# Fitting a minibinder to a CopG domain protein

The surface this binder covers is a stretch of helices and connecting loops, where leucine, isoleucine and tyrosine side chains lie among charged and polar ones. It belongs to the target, a ribbon-helix-helix protein of the CopG domain-containing type.

Target sequence: MGKLVTIGVRIPEEFVKGLEESAKEENIDKSTIIRRFIAEGLREYKRERAARLYKEQRVSVSGAAELAGLSVREMIDYLIRGGYKSRYSYEDLKREINLLGTIKNNK

The starting design is a helical minibinder of 87 residues: GKEEILERIREIAGLFGDSEEAAFVREGLEELVEEIEKRPELSVEEALEVVKERFIEILKKLLEGYNLVYAIVAEILIEGLKEILKQ

Computed backbone of the complex, before any changes:
């Protein structure tokens, strides 16, 4: 666990109530549930950002996985579950397949 | 050699879990590994040609069958095949 620091933030009363209810349901203290939700939110933010960069063709799937803190397998599952489409057209993929079909082994 | 090629194919197959969208690709790659293992007489060059032909066959079927999943999966297969063929 990294170093803990204190920050001040004002949040709506309804969120505080929800945090207290969540902590009670999970049988842990409020500070622990808060840290857990923040960690989960930051992880999801990174994953969503990585998926966006992949959609924009700015990174490969492997690059997106690295940015998201996921294995490549996990990144593939994330993209599929999220309904993300490759930006490669059918014609782009067909062209790549044709090119690979013309490659001969060395010598 | 051939063992390194087979190891790489197994690694690529491992990228596809048990999801419905990926299962036929994983199975096709597993069948490819078995085919090469059953033919020890294949040279490295011959094994690479079998690998190339099977990856292309799987890729063509992906383009016929799936809209969203095939694009992501096809990208991974193309990258994997390019890496294998650099050997």
């Amino acid at each position: 666990m990294g170093k803990l620091v204190t920050i001040g933030v004002r949040i709506p009363e309804e969120f505080v109530k929800g945090l207290e209810e969540s902590a009670k349901e999970e049988n842990i203290d409020k500070s622990t549930i808060i840290r857990r939700f923040i960690a989960e939110g930051l992880r999801e933010y990174k994953r969503e950002r990585a998926a966006r960069l992949y959609k924009e063709q700015r990174v490969s799937v492997s690059g997106a996985a690295e940015l998201a803190g996921l294995s490549v397998r996990e990144m593939i599952d994330y993209l599929i579950r999220g309904g993300y489409k490759s930006r490669y057209s059918y014609e782009d993929l067909k062209r790549e397949i044709n090119l690979l079909g013309t490659i001969k082994n060395n010598k | 050699g051939k063992e390194e090629i087979l190891e790489r194919i197994r690694e690529i197959a491992g990228l596809f879990g048990d999801s419905e969208e990926a299962a036929f690709v994983r199975e096709g790659l597993e069948e490819l590994v078995e085919e090469i293992e059953k033919r020890p007489e294949l040279s490295v060059e011959e094994a690479l040609e079998v690998v190339k032909e099977r990856f292309i066959e799987i890729l063509k079927k992906l383009l016929e069958g799936y809209n969203l999943v095939y694009a992501i999966v096809a990208e991974i297969l193309i990258e994997g095949l390019k890496e294998i063929l650099k050997q």

Every structure and outcome here comes from a computer model's assessment of the interface, and none is measured. Each round makes one change to the best design so far, called the reference, and compares the result with it.

## Helix 3 and the end of helix 4

Round 1 tries p.Lys52Val in the binder's helix 3, and computed binding stays about level. The lysine hydrogen-bonds to the backbone of target Ile103, whereas the short valine only grazes target Leu100 and Lys104. Elsewhere, binder Tyr66 picks up contacts with target Tyr90 and Leu93, while binder Ile78 leaves target Leu100. These shifts may cancel out, and the reference keeps its lysine.

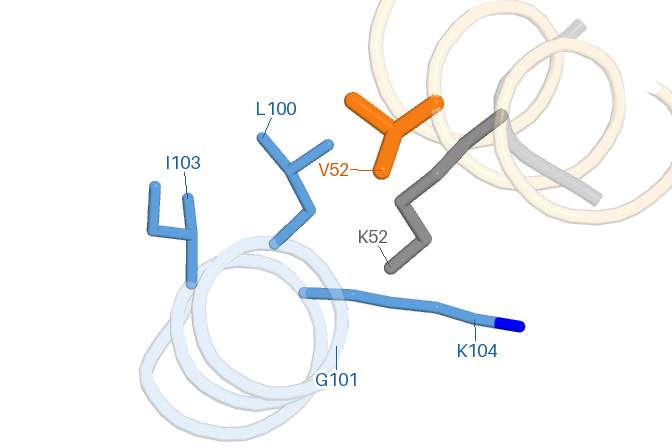
The change p.Lys52Val, with the old side chain in gray, the new one in orange, and target Leu100, Gly101, Ile103 and Lys104 in blue. In every panel, a dashed line is a polar contact in that particular model; the discussion ignores those that don't recur across predictions.

In round 2, p.Lys60Ile is predicted to be harmless. This helix 3 lysine rests against target Ile97, which isoleucine hardly reaches, and the backbone of binder Gly14 gains a hydrogen bond to target Arg73. With no clear net benefit, the change is left behind.

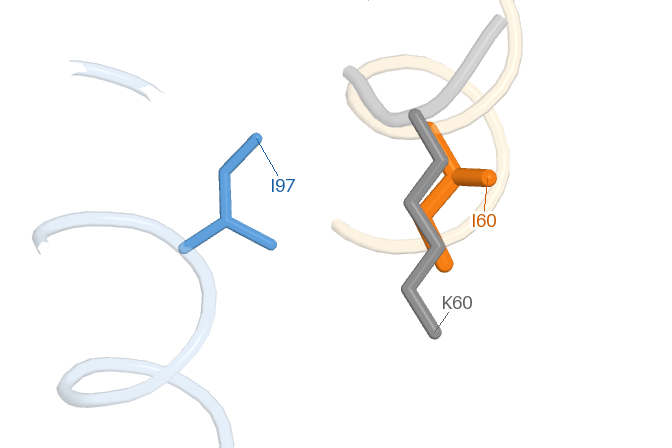
The change p.Lys60Ile beside target Ile97.

Round 3 makes p.Leu85Phe near the end of helix 4, and the modelled interface holds steady. Leucine merely brushes the target's tail. The larger ring lies against target Ile103, Lys104 and Asn105, and a backbone hydrogen bond forms with target Asn106. The extra contact brings no evident advantage, so the reference stands.

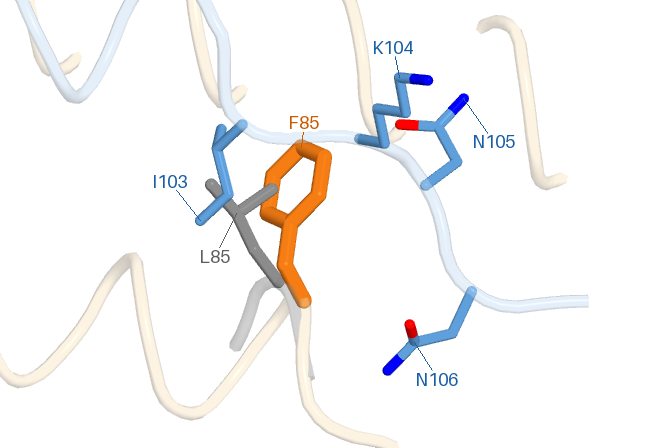
The change p.Leu85Phe with target Ile103, Lys104, Asn105 and Asn106.

## Helix 4 opposite target Tyr54 and Leu100

With p.Glu75Ile in round 4, the modelled interface deteriorates. In the reference, this glutamate hydrogen-bonds to target Tyr54 and nestles against both that residue and target Tyr88. Isoleucine has no polar group to continue the bond, which may be why the model can no longer place the binder reliably. The change is dropped.

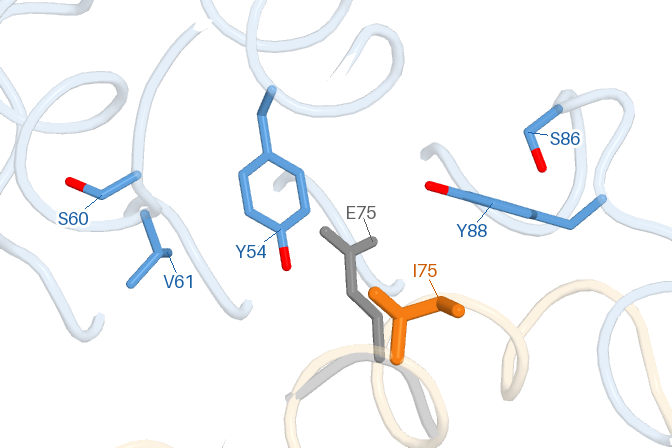
The change p.Glu75Ile among target Tyr54, Ser60, Val61, Ser86 and Tyr88.

Round 5 puts a ring at the same site with p.Glu75Phe, and computed binding goes down. Phenylalanine could in principle stack with the target's tyrosines, but no dependable arrangement emerges. An aromatic surface appears to be no substitute for the glutamate's hydrogen bond, and Glu75 stays.

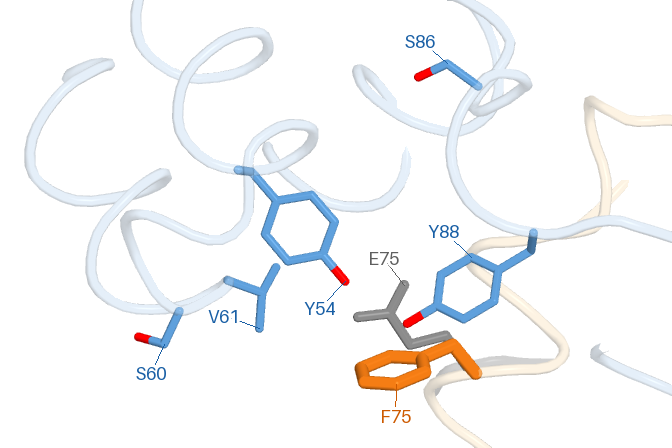
The change p.Glu75Phe near target Tyr54, Val61 and Tyr88.

Farther along helix 4, round 6's p.Leu81Met is predicted to be harmful. The binder's leucine sits against target Leu100, a simple hydrophobic pairing. Methionine is also hydrophobic, but it is unbranched and more flexible, so it may fill the space less well. The variant's position is too uncertain to check that idea, and leucine is retained.

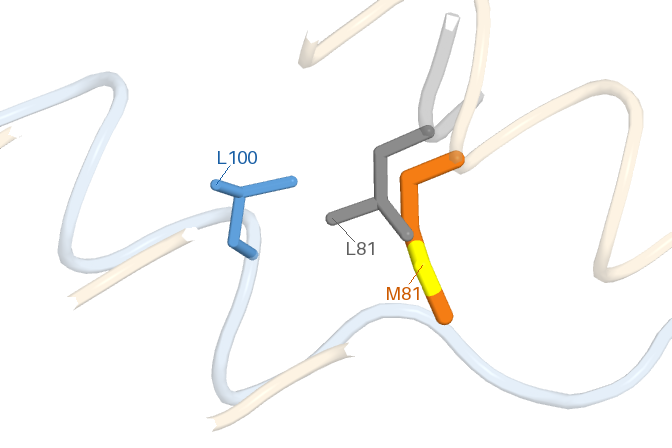
The change p.Leu81Met opposite target Leu100.

After p.Leu81Pro in round 7, the design is less likely to bind, by the model. No trustworthy placement remains to show what becomes of the contact with target Leu100. Proline lacks the backbone amide hydrogen that a helix relies on, so it probably distorts helix 4 as well as removing the leucine's shape. The reference is unchanged.

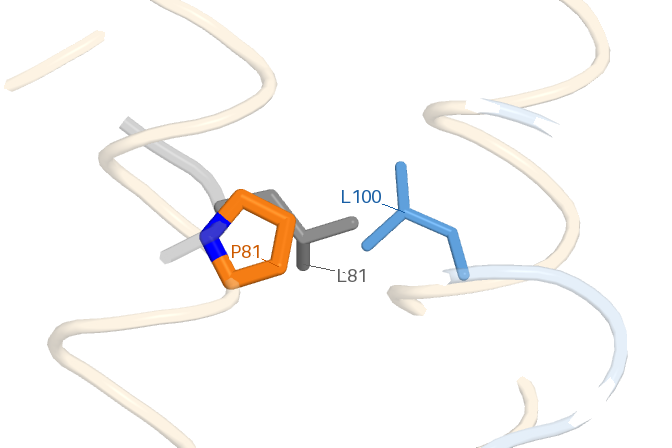
The change p.Leu81Pro alongside target Leu100.

Round 8 tests p.Glu75Asp, and computed binding falls. Aspartate keeps the negative charge but is one carbon shorter, and the model again fails to settle on a complex. Together with the isoleucine and phenylalanine results, this suggests that the site needs both a polar tip and enough reach to meet target Tyr54. Glutamate remains.

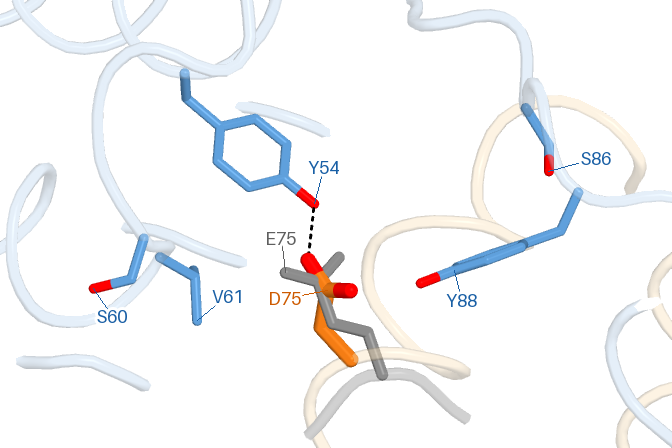
The change p.Glu75Asp with target Tyr54, Ser86 and Tyr88.

## Helix 3 and the target's C-terminal stretch

In round 9, p.Leu48Phe makes the modelled interface deteriorate. The binder's leucine has only a glancing contact with target Asn105, yet with phenylalanine the docking becomes uncertain. So slight a contact does not explain the result, although a bulky ring might disturb the binder's own packing. The change is discarded.

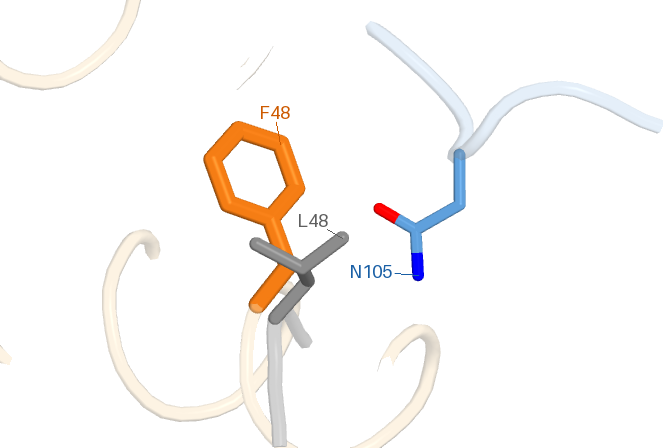
The change p.Leu48Phe near target Asn105, with the variant overlaid on the earlier design's pose.

Round 10 brings p.Lys52Arg, and computed binding goes up. The lysine's hydrogen bond to the backbone of target Ile103 gives way to light contact with target Leu100, Ile103 and Lys104. Farther off, binder Tyr66 bonds to the backbone of target Tyr90 and meets target Leu93, the backbone of binder Ala71 bonds to target Ser86, and binder Ile78 parts from target Leu100.

Valine at position 52 produces much the same shifts without a gain, but lacks the Ala71 bond. Arginine may therefore help by subtly reseating the binder, since its own contacts explain little. The Arg52 design becomes the reference.

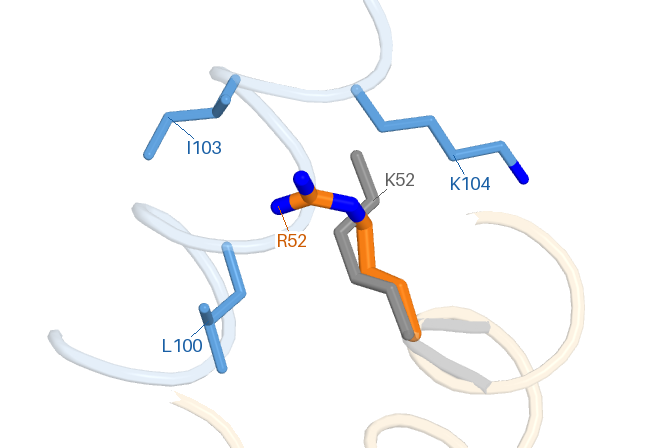
The change p.Lys52Arg by target Leu100, Ile103 and Lys104, with the old binder overlaid on the new pose.

## The start of helix 4 and the loop before it

Round 11's p.Val69Tyr is predicted to be helpful. Early in helix 4, the binder's valine touches target Ile80, while tyrosine reaches target Arg73 and Ile76 instead. A broad ring with a polar rim plausibly suits this mixed patch, as it can lie along both an arginine and a hydrophobic side chain. Tyr69 joins Arg52 in the reference.

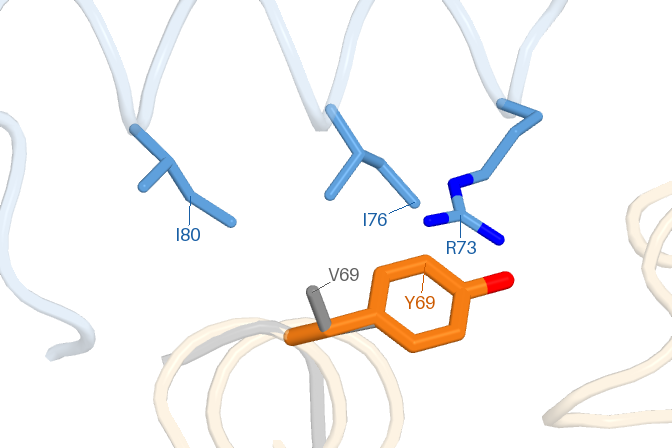
The change p.Val69Tyr with target Arg73, Ile76 and Ile80.

Round 12 makes p.Tyr66Glu in the loop before helix 4, and computed binding drops sharply. The binder's tyrosine hydrogen-bonds to the backbone of target Tyr88 and Tyr90 and lies against target Ser89, Tyr90 and Leu93. Glutamate keeps only the packing with Tyr90. Binder Ala71 also loses its bond to target Ser86, and binder Glu21 its salt bridge to target Arg73. New contacts nearby do not compensate, which suggests that the ring anchors this loop. Tyr66 stays.

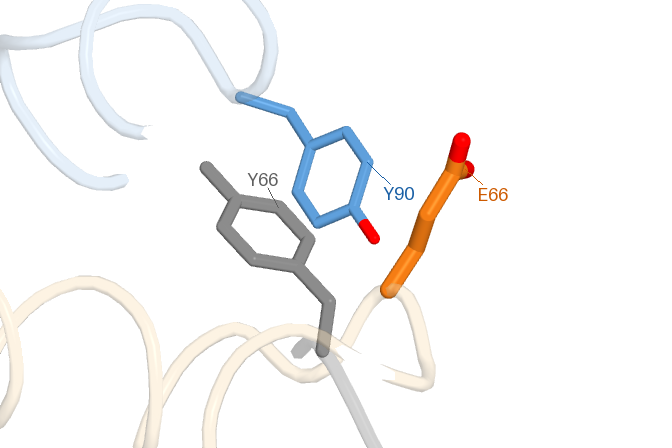
The change p.Tyr66Glu beside target Tyr90, with the old binder superimposed on the new pose.

With p.Ile72Phe in round 13, the modelled interface improves. This helix 4 isoleucine contacts target Ile76, Ile80 and Tyr84. Phenylalanine gives up Tyr84, keeps the isoleucines, and extends to target Tyr54, Val61, Leu79, Lys85 and Ser86. It seems to fill a largely hydrophobic pocket that the smaller side chain only partly occupies.

Other residues adjust too. Binder Leu15 meets target Ser62, and binder Asp18 hydrogen-bonds to target Ser71. Binder Glu75 packs against target Tyr54 while losing a hydrogen bond to target Tyr84 and a salt bridge to target Arg87. Phe72 is carried forward.

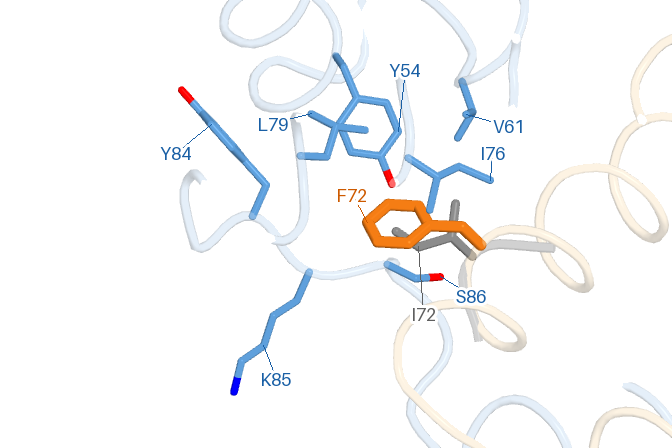
The change p.Ile72Phe among target Tyr54, Val61, Ile76, Leu79, Tyr84, Lys85 and Ser86.

Round 14 tries p.Phe72Ser, leaving the design far less likely to bind, by the model. Of the whole pocket, the small, polar serine touches only target Ile76. Binder Glu75 and Glu79 gain salt bridges to target Arg87, but these apparently cannot make up for the vacated hydrophobic space. The reference keeps its phenylalanine.

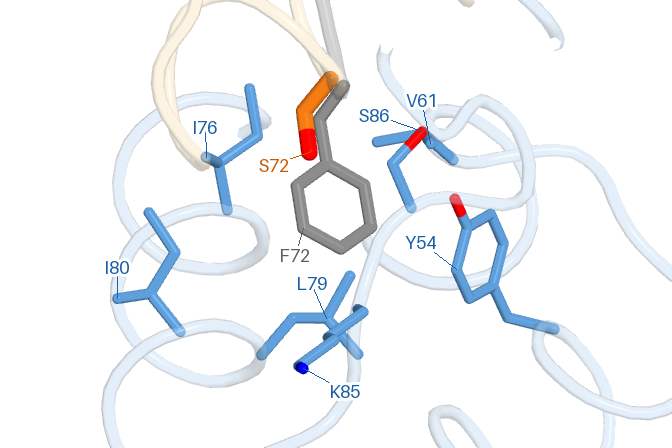
The change p.Phe72Ser with target Tyr54, Val61, Ile76, Leu79 and Ile80.

In round 15, p.Phe72Met lowers computed binding, though less severely than serine. Methionine still reaches target Tyr54, Ile76, Leu79 and Ser86, but misses Val61, Ile80 and Lys85. Since isoleucine also trails phenylalanine, the pocket seems to reward the breadth of a ring beyond hydrophobicity alone. Phe72 is retained.

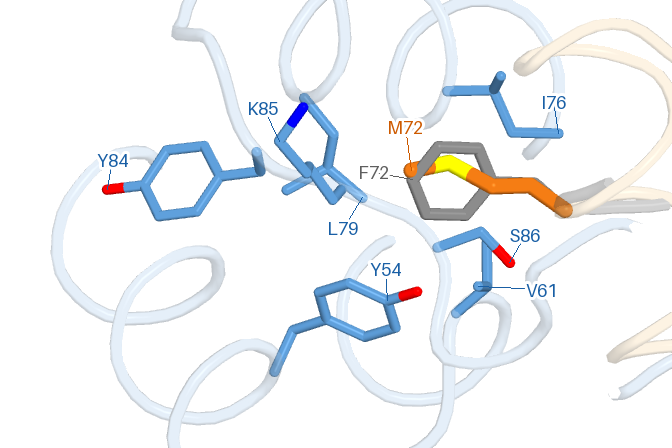
The change p.Phe72Met near target Tyr54, Val61, Ile76, Leu79 and Ser86.

One residue away, round 16's p.Ala71Ser is predicted to be harmless. The hydrogen bond to target Ser86 comes from the binder's backbone, so serine makes it just as alanine does. Binder Glu75 gains a salt bridge to target Arg87, and binder Phe72 slips off target Val61. Alanine stays in the reference.

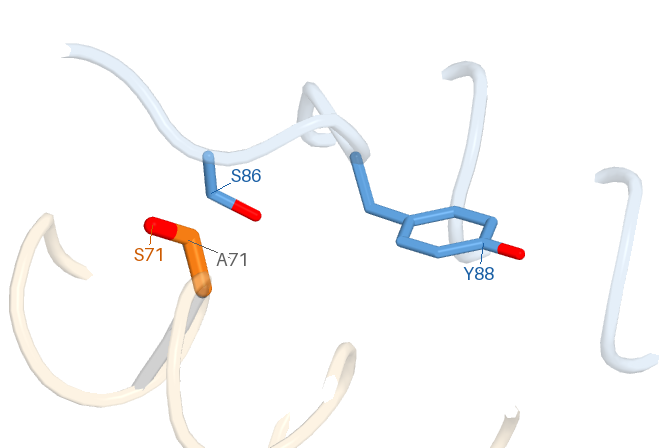
The change p.Ala71Ser beside target Ser86 and Tyr88.

Round 17 tests p.Phe72Pro, and the modelled interface deteriorates severely. Where phenylalanine spans the pocket from target Tyr54 to Ile80, the proline variant cannot be placed with any certainty. Losing the ring and straining helix 4 probably both contribute, and the reference again keeps Phe72.

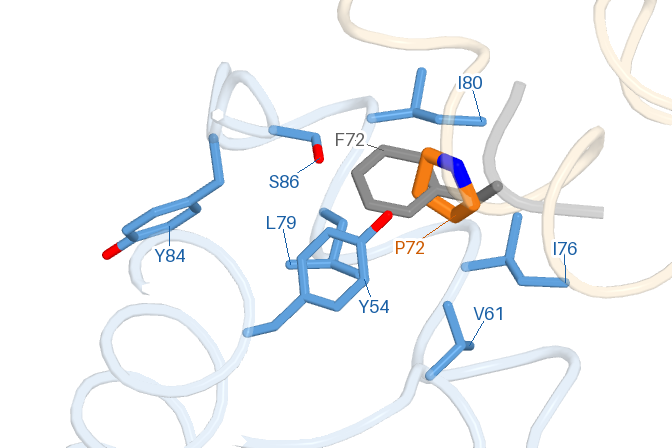
The change p.Phe72Pro among target Tyr54, Val61, Ile76, Leu79 and Ile80.

## The loop after helix 1

Round 18 makes p.Asp18Gly, and computed binding is essentially unchanged. The binder's aspartate hydrogen-bonds to target Ser71, whereas glycine has no lasting contact with the target. The salt bridge from binder Glu49 to target Lys104 also disappears. Both links seem dispensable, perhaps because water competes well for such polar groups. The reference keeps Asp18.

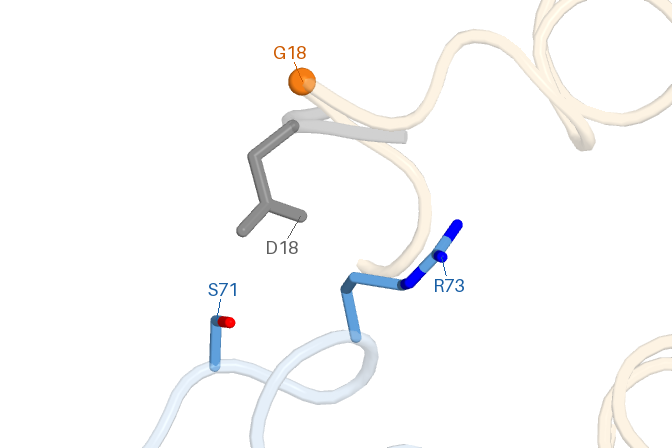
The change p.Asp18Gly near target Ser71 and Arg73.

## The interface as a whole

The best design overall is the one from round 13, carrying p.Lys52Arg, p.Val69Tyr and p.Ile72Phe. Its computed binding is far better than the starting design's, and the model is confident in its interface.

Final design: GKEEILERIREIAGLFGDSEEAAFVREGLEELVEEIEKRPELSVEEALEVVRERFIEILKKLLEGYNLYYAFVAEILIEGLKEILKQ

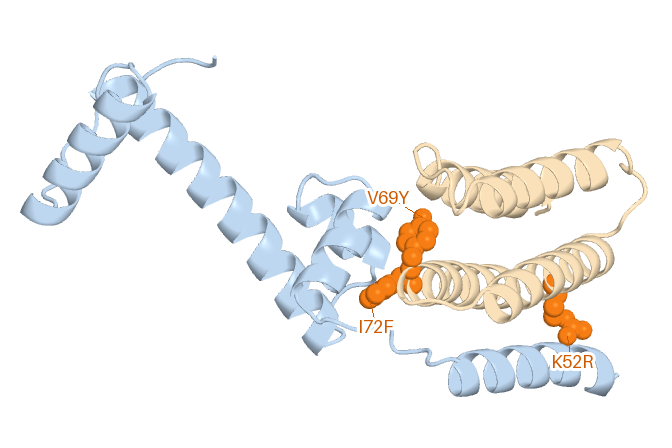
The whole final complex, with the target in pale blue, the binder in pale orange, and the side chains that differ from the start as orange spheres.

The predictions favor an interface carried by the binder's helix 4 and the loop before it. Position 72 does best with a broad hydrophobic ring in the pocket lined by target Tyr54, Val61, Ile76, Leu79 and Ile80. Tyrosine suits position 69, against target Arg73 and Ile76, and position 66, where it both packs and bonds to the target's backbone. Position 75 appears to need glutamate's reach and polar tip, and position 81 prefers leucine opposite target Leu100. On helix 3, arginine is favored at position 52, though the reason is less clear.

The same predictions argue against a smaller side chain at binder position 72, an acid in place of Tyr66, a shorter or nonpolar replacement for Glu75, a bulky ring at position 48, and proline within helix 4. Adding or removing contacts at binder positions 18, 60 and 85 makes little modelled difference, so the central rings and the glutamate beside them deserve attention first.